Target, a thioredoxin from Oscillatoriales: MTANPIDLTTESFKSEVIESTDPVLVDFFAPWCGPCRVMNPLVATIAQDYAGVLKVAKLNVDDAPAIASQYKITAIPSLLVFRNGEVIEHLPGLISQAKLKERLQSLGLAPTALV

Starting binder, a 126-residue nanobody: QVQLQESGGGLVQAGGSLRLSCAASGGTSSIITMAWFRQAPGKAREFAAGINDGGSRTDYEDSVKGRFTISRDNAKNTMYLQMNSLKPEDTAVYYCAATNLVLWRLRGSESDLDYWGKGTQVTVSS

Computed backbone of the complex, before any changes:
């Protein structure tokens, strides 16, 4: 199974995020957003490094404005961590890989791959 | 360190016009989003207008739509607010604000704005 970020839709958000048995990291983005594109390789790396313990997904806010509004997304990119259907972390703006792994560690999440 | 300085405030009669400027200095290459907020006496500070780094996306508080125009000149690191058809209820301290964040929604974003000017008074007499 590949560990690529899941592309979410308005229709899949509930089943893929809210009803997920794993914690879910969601990248709220827009295609026109330059910093959002800078974030893409980080999000892909996190999906690989945390395969099996953290689901990684992306939501285009222009395609799902009601969901973005529900979670009060104003800045993009924004990374939200969901656990048991609830937001447990909200990280607006660019973040380094090291800092994001630090925040995930504080939530009890560790990479599955050995270097 | 980014610093923002407003200018152009003053006293004007109802129906008149005023142009506010916000000059940015220091690390200004990191500024992406800019906005104007205003605070009327005894009221909370509220969003008036916002603009993205390229100027192609703007938003306005409903009561100023059609009367206020936000613009920016990135070569001069300056944002403007052209205020036309001014009303006594437009009386407020007007604040320039900025962030290095891209904002999907410009209004509702006060907590995302990292840099604030000291404000300029606009008074509209009846």

The site spans target W32, C33, G34 and P35, a stretch from V61 to S69, the loop from I73 to I76, and P92 and G93. The binder meets it mainly through CDR3, with help from CDR2. Numbering runs sequentially along each chain rather than by an antibody scheme. All structures, and all gains, losses and ties, are computed rather than measured.

## Candidate 1: positions 102 and 107

V to T at position 102 with R to K at position 107 leaves predicted binding about level. Threonine, similar in shape to valine, keeps the packing on target W32, C33 and I76 and the backbone hydrogen bond to I76, but loses P35. Neither residue at 107 touches the target steadily. The starting binder remains the working design.

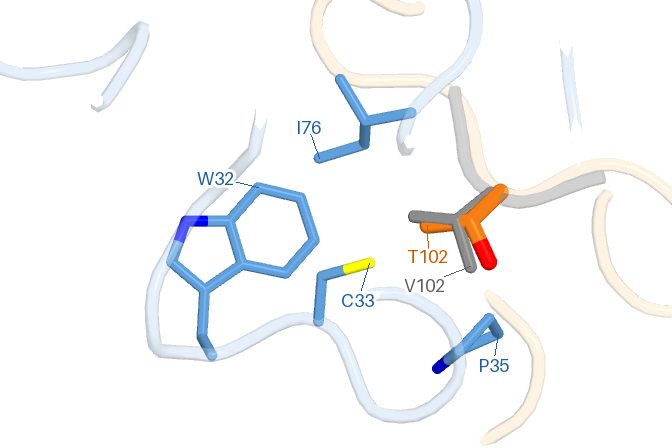
V to T at position 102 beside target W32, C33, P35 and I76, with the old side chain gray, the new one orange and the target blue. Here and below, any dashes link polar atoms that lie close in one sampled model; the text follows the consensus of the predictions, so the two can differ.

## Candidate 2: position 104

Following W to Y at position 104, the binder is predicted to bind more weakly. Tryptophan lies against target V61, P65, A68 and I76 and hydrogen-bonds to D62. Tyrosine bonds to the V61 backbone instead and loses P65, while binder R105 loses its bond to target S69. The smaller ring probably fills this patch less well, and tryptophan stays.

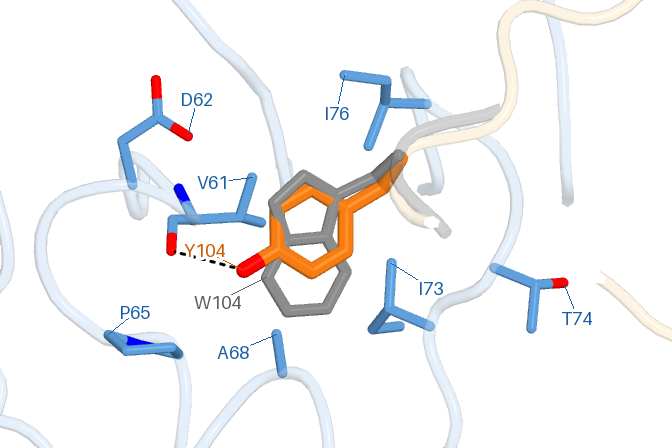
W to Y at position 104, with target V61, D62, P65, A68 and I76.

## Candidate 3: positions 57 and 103

With R to K at position 57 and L to E at position 103, predicted recognition is far poorer than in the working design. Binder R57 originally rests on target W32, and L103 on A75. The variant has no reliable placement to inspect. A charge beside alanine could be costly, as could losing arginine's flat end against tryptophan. Both swaps are dropped.

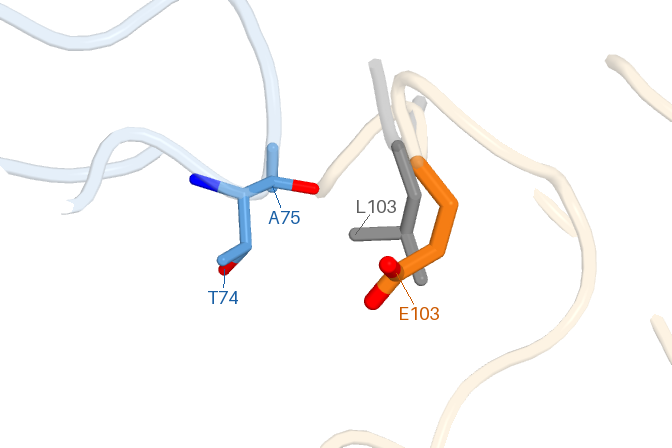
L to E at position 103, near target T74 and A75.

## Candidate 4: position 101

L to S at position 101 counts as a heavy loss for predicted binding. Leucine covers target A75, and with serine the model cannot settle on a complex. A small polar side chain probably leaves this nonpolar spot uncovered, so leucine is retained.

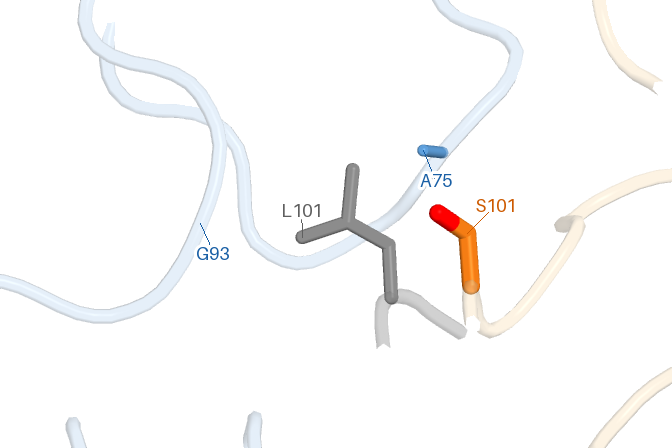
L to S at position 101, near target A75 and G93.

## Candidate 5: positions 109 and 112

S to E at position 109 with D to S at position 112 has little effect on predicted binding. Position 109 goes from brushing target T74 to no steady contact. Serine at 112 hydrogen-bonds to T74 as aspartate does, suggesting that this bond needs no charge. Neither swap is adopted.

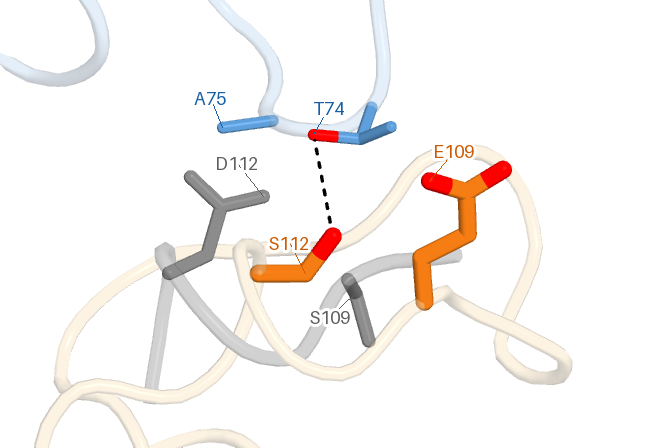
D to S at position 112 and S to E at position 109, near target T74 and A75.

## Candidate 6: position 102

After V to S at position 102, the binder is expected to bind about as strongly as before. Serine gives up target W32 and C33 but keeps P35, I76 and the backbone bond to I76. That bond may matter more than the full set of side-chain contacts. The working design keeps valine.

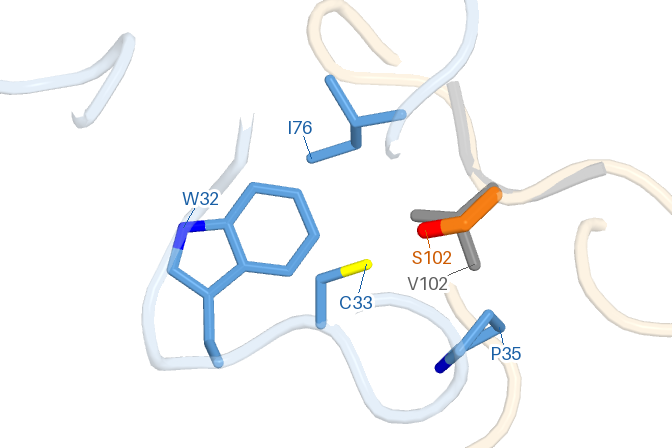
V to S at position 102, with target W32, C33, P35 and I76.

## Candidate 7: positions 53 and 102

In the variant with D to W at position 53 and V to S at position 102, modelled recognition is far poorer. No dependable pose emerges. Serine alone is tolerated, which points to the tryptophan or the combination. Binder D53 has no steady target contact here, but a bulky ring could crowd the neighboring loops. The pair is discarded.

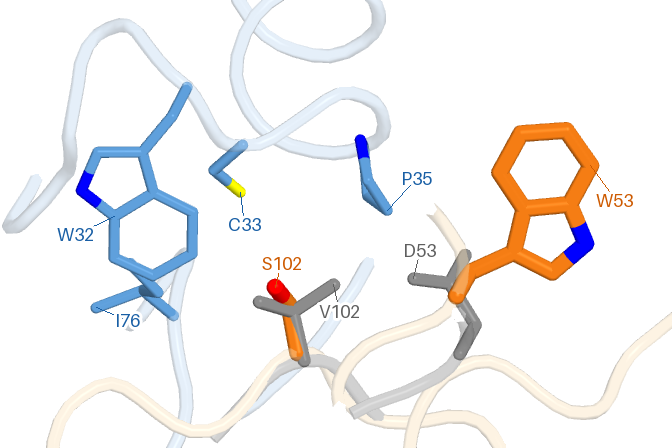
V to S at position 102 and D to W at position 53, near target W32, C33, P35 and I76.

## Candidate 8: position 105

R to L at position 105 is roughly neutral for predicted binding. Arginine's hydrogen bond to target S69 disappears and leucine only grazes T74, so the bond appears dispensable. The working design is unchanged.

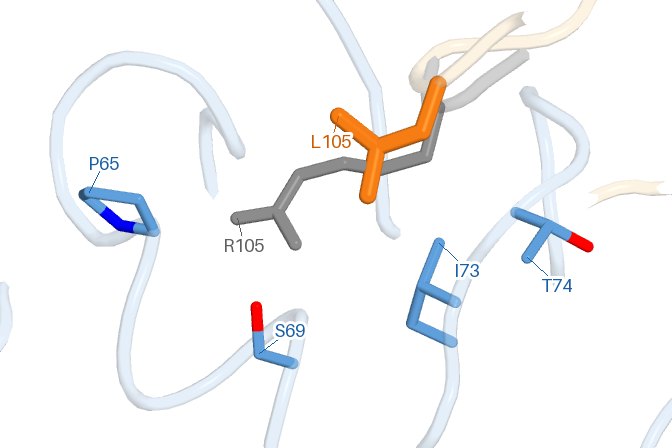
R to L at position 105, with target P65, S69, I73 and T74.

## Candidate 9: positions 32 and 101

I to L at position 32 with L to F at position 101 moves predicted binding upward. Binder position 32, in CDR1, only skims target P35 either way. Phenylalanine keeps target A75 and reaches G93, where the lack of a side chain can let a ring lie close. Binder D112 also gains packing on target T74, while R105 loses its S69 bond. The ring is a plausible cause, though not isolated. Both swaps enter the working design.

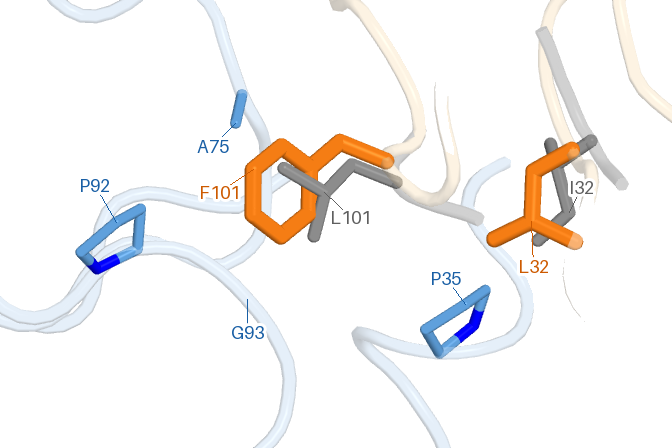
L to F at position 101 and I to L at position 32, with target P35, A75, P92 and G93.

## Candidate 10: positions 57 and 102

Following R to K at position 57 and V to Y at position 102, predicted binding is much weaker. The arginine rests on target W32 and the valine sits among W32, C33, P35 and I76, but the variant cannot be placed with confidence. Lysine at 57 now features in two such cases, neither on its own. Both swaps are set aside.

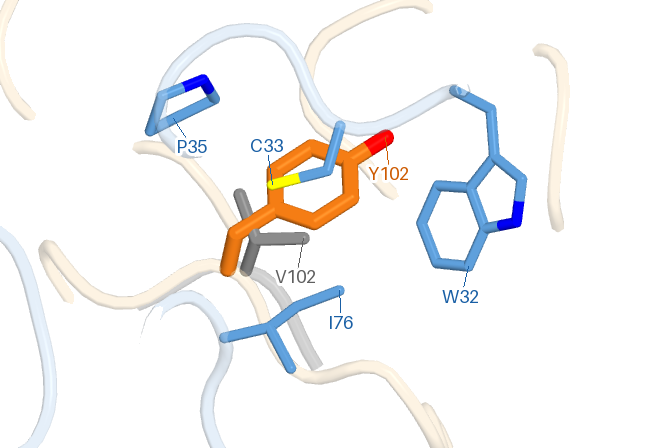
V to Y at position 102, near target W32, C33, P35 and I76.

## Candidate 11: positions 102 and 105

With V to Y at position 102 and R to K at position 105, predicted recognition falls far below that of the working design. Tyrosine keeps its backbone bond to target I76 but no longer packs against that residue. Lysine hydrogen-bonds to target S69, which arginine now only brushes. Since 105 tolerates leucine, an oversized ring at 102 is the likelier problem. Neither swap is kept.

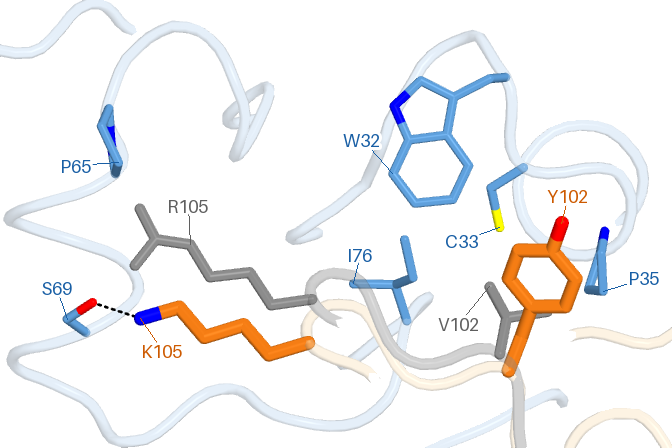
V to Y at position 102 and R to K at position 105, with target W32, C33, P35, S69 and I76.

## Candidate 12: position 105

R to T at position 105 amounts to a tie in predicted binding. Arginine's light touch on target P65 and S69 gives way to no steady contact, again suggesting that this position contributes little. Arginine remains.

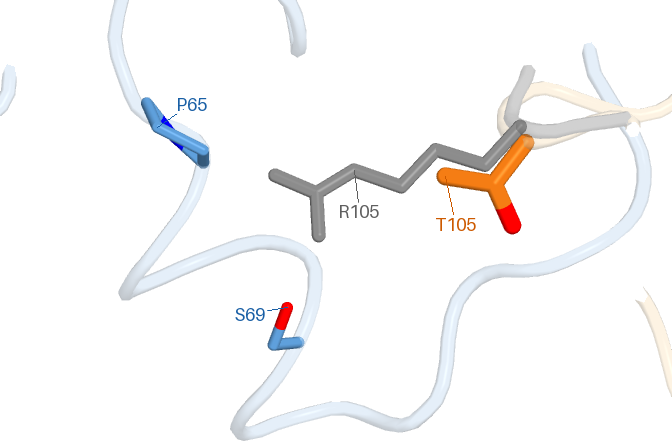
R to T at position 105, near target P65 and S69.

## Candidate 13: positions 101 and 102

F to I at position 101 with V to T at position 102 sends predicted binding downward. Isoleucine loses target G93 and scarcely reaches A75, and threonine again loses P35. Binder D112 stops packing on target T74, though R105 regains its S69 bond. Threonine is tolerated in candidate 1, so the missing ring is the stronger suspect. The working design stands.

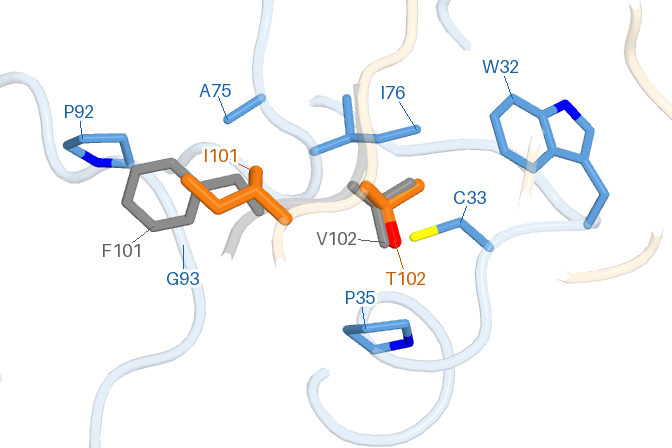
V to T at position 102 and F to I at position 101, with target W32, C33, P35, A75, I76 and G93.

## Candidate 14: position 112

Following D to N at position 112, the binder is predicted to bind more strongly. Both side chains pack on target T74 and hydrogen-bond to it, so the contacts do not explain the gain. A neutral amide may be cheaper to shield from water than a carboxylate. Asparagine joins the working design.

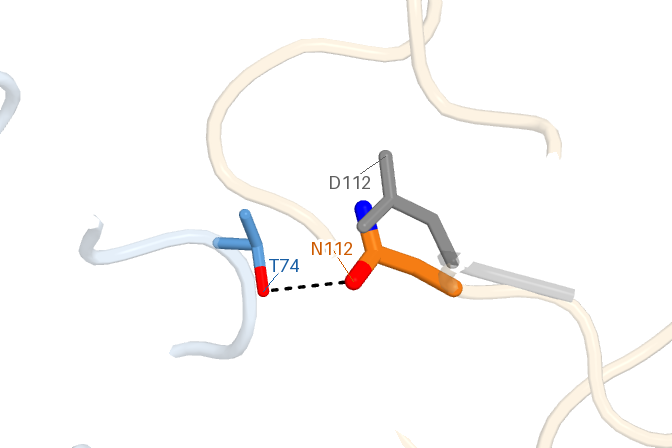
D to N at position 112, beside target T74.

## Candidate 15: positions 102 and 107

With V to T at position 102 and R to K at position 107, modelled recognition improves over the working design. Threonine keeps target W32, C33 and I76 but not P35, and 107 stays out of steady contact. Binder D53 now packs on target W32 and C33. The same pair is neutral in candidate 1, so its value seems to depend on the intervening swaps. Both are carried forward.

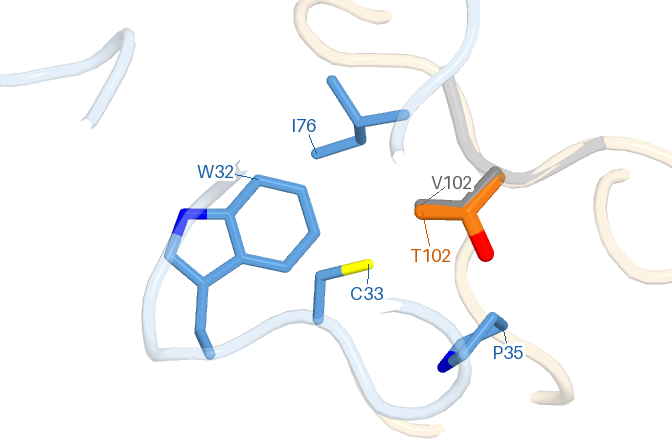
V to T at position 102, with target W32, C33, P35 and I76.

## Candidate 16: positions 101 and 112

F to I at position 101 with N to D at position 112 is a large predicted loss. Phenylalanine here spans target A75, P92 and G93, whereas isoleucine only grazes A75. Aspartate hydrogen-bonds to target T74 in place of asparagine's packing, and binder D53 loses target C33 and a bond to the G34 backbone. New contacts, including a salt bridge from binder R57 to target D62, do not compensate. Both swaps may contribute, and neither is retained.

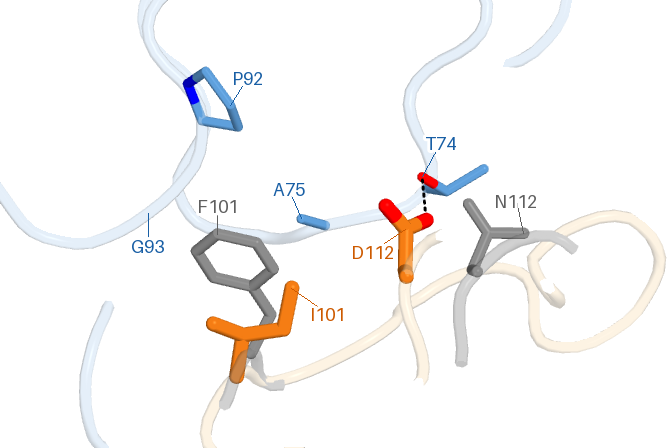
F to I at position 101 and N to D at position 112, with target T74, A75, P92 and G93.

## Candidate 17: positions 32 and 102

L to E at position 32 with T to A at position 102 lowers predicted binding sharply. Glutamate packs on target P35, which leucine only skims, putting a charge against a nonpolar ring. Alanine keeps the backbone bond to target I76 but loses the packing there. Binder D53 loses target C33 and G34, and N112 loses T74. Either swap could be responsible, and both are dropped.

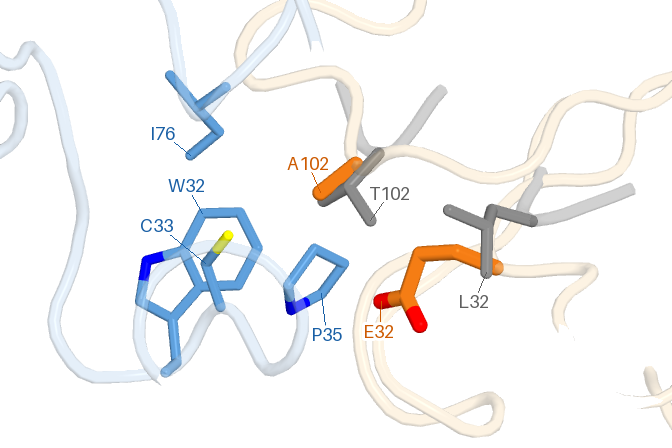
T to A at position 102 and L to E at position 32, with target W32, C33, P35 and I76.

## What the predictions favor

The best design is candidate 15, carrying L32, F101, T102, K107 and N112. It is predicted to bind far better than the starting binder, with a confidently modelled interface.

Final sequence: QVQLQESGGGLVQAGGSLRLSCAASGGTSSILTMAWFRQAPGKAREFAAGINDGGSRTDYEDSVKGRFTISRDNAKNTMYLQMNSLKPEDTAVYYCAATNFTLWRLKGSESNLDYWGKGTQVTVSS

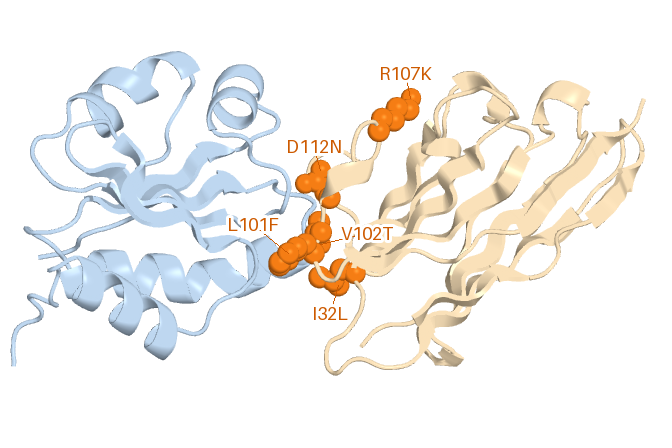
The final complex, with the target pale blue, the binder pale orange and side chains that differ from the start as orange spheres.

The predictions favor a CDR3 held by backbone hydrogen bonds from binder 102 to target I76 and from binder 104 to target T74. Around these sit tryptophan at 104, covering target V61, P65, A68 and I76, and phenylalanine at 101, covering A75, P92 and G93. Position 102 suits a compact side chain that still packs on target I76, such as threonine or valine. At 112, neutral asparagine is preferred to aspartate against target T74. Binder D53 and R57 meet target W32, while 105 is permissive.

The predictions argue against shrinking 104 or putting serine at 101. Isoleucine at 101, tyrosine or alanine at 102, tryptophan at 53, lysine at 57 and glutamate at 32 or 103 also warrant caution, although each appears only alongside another swap.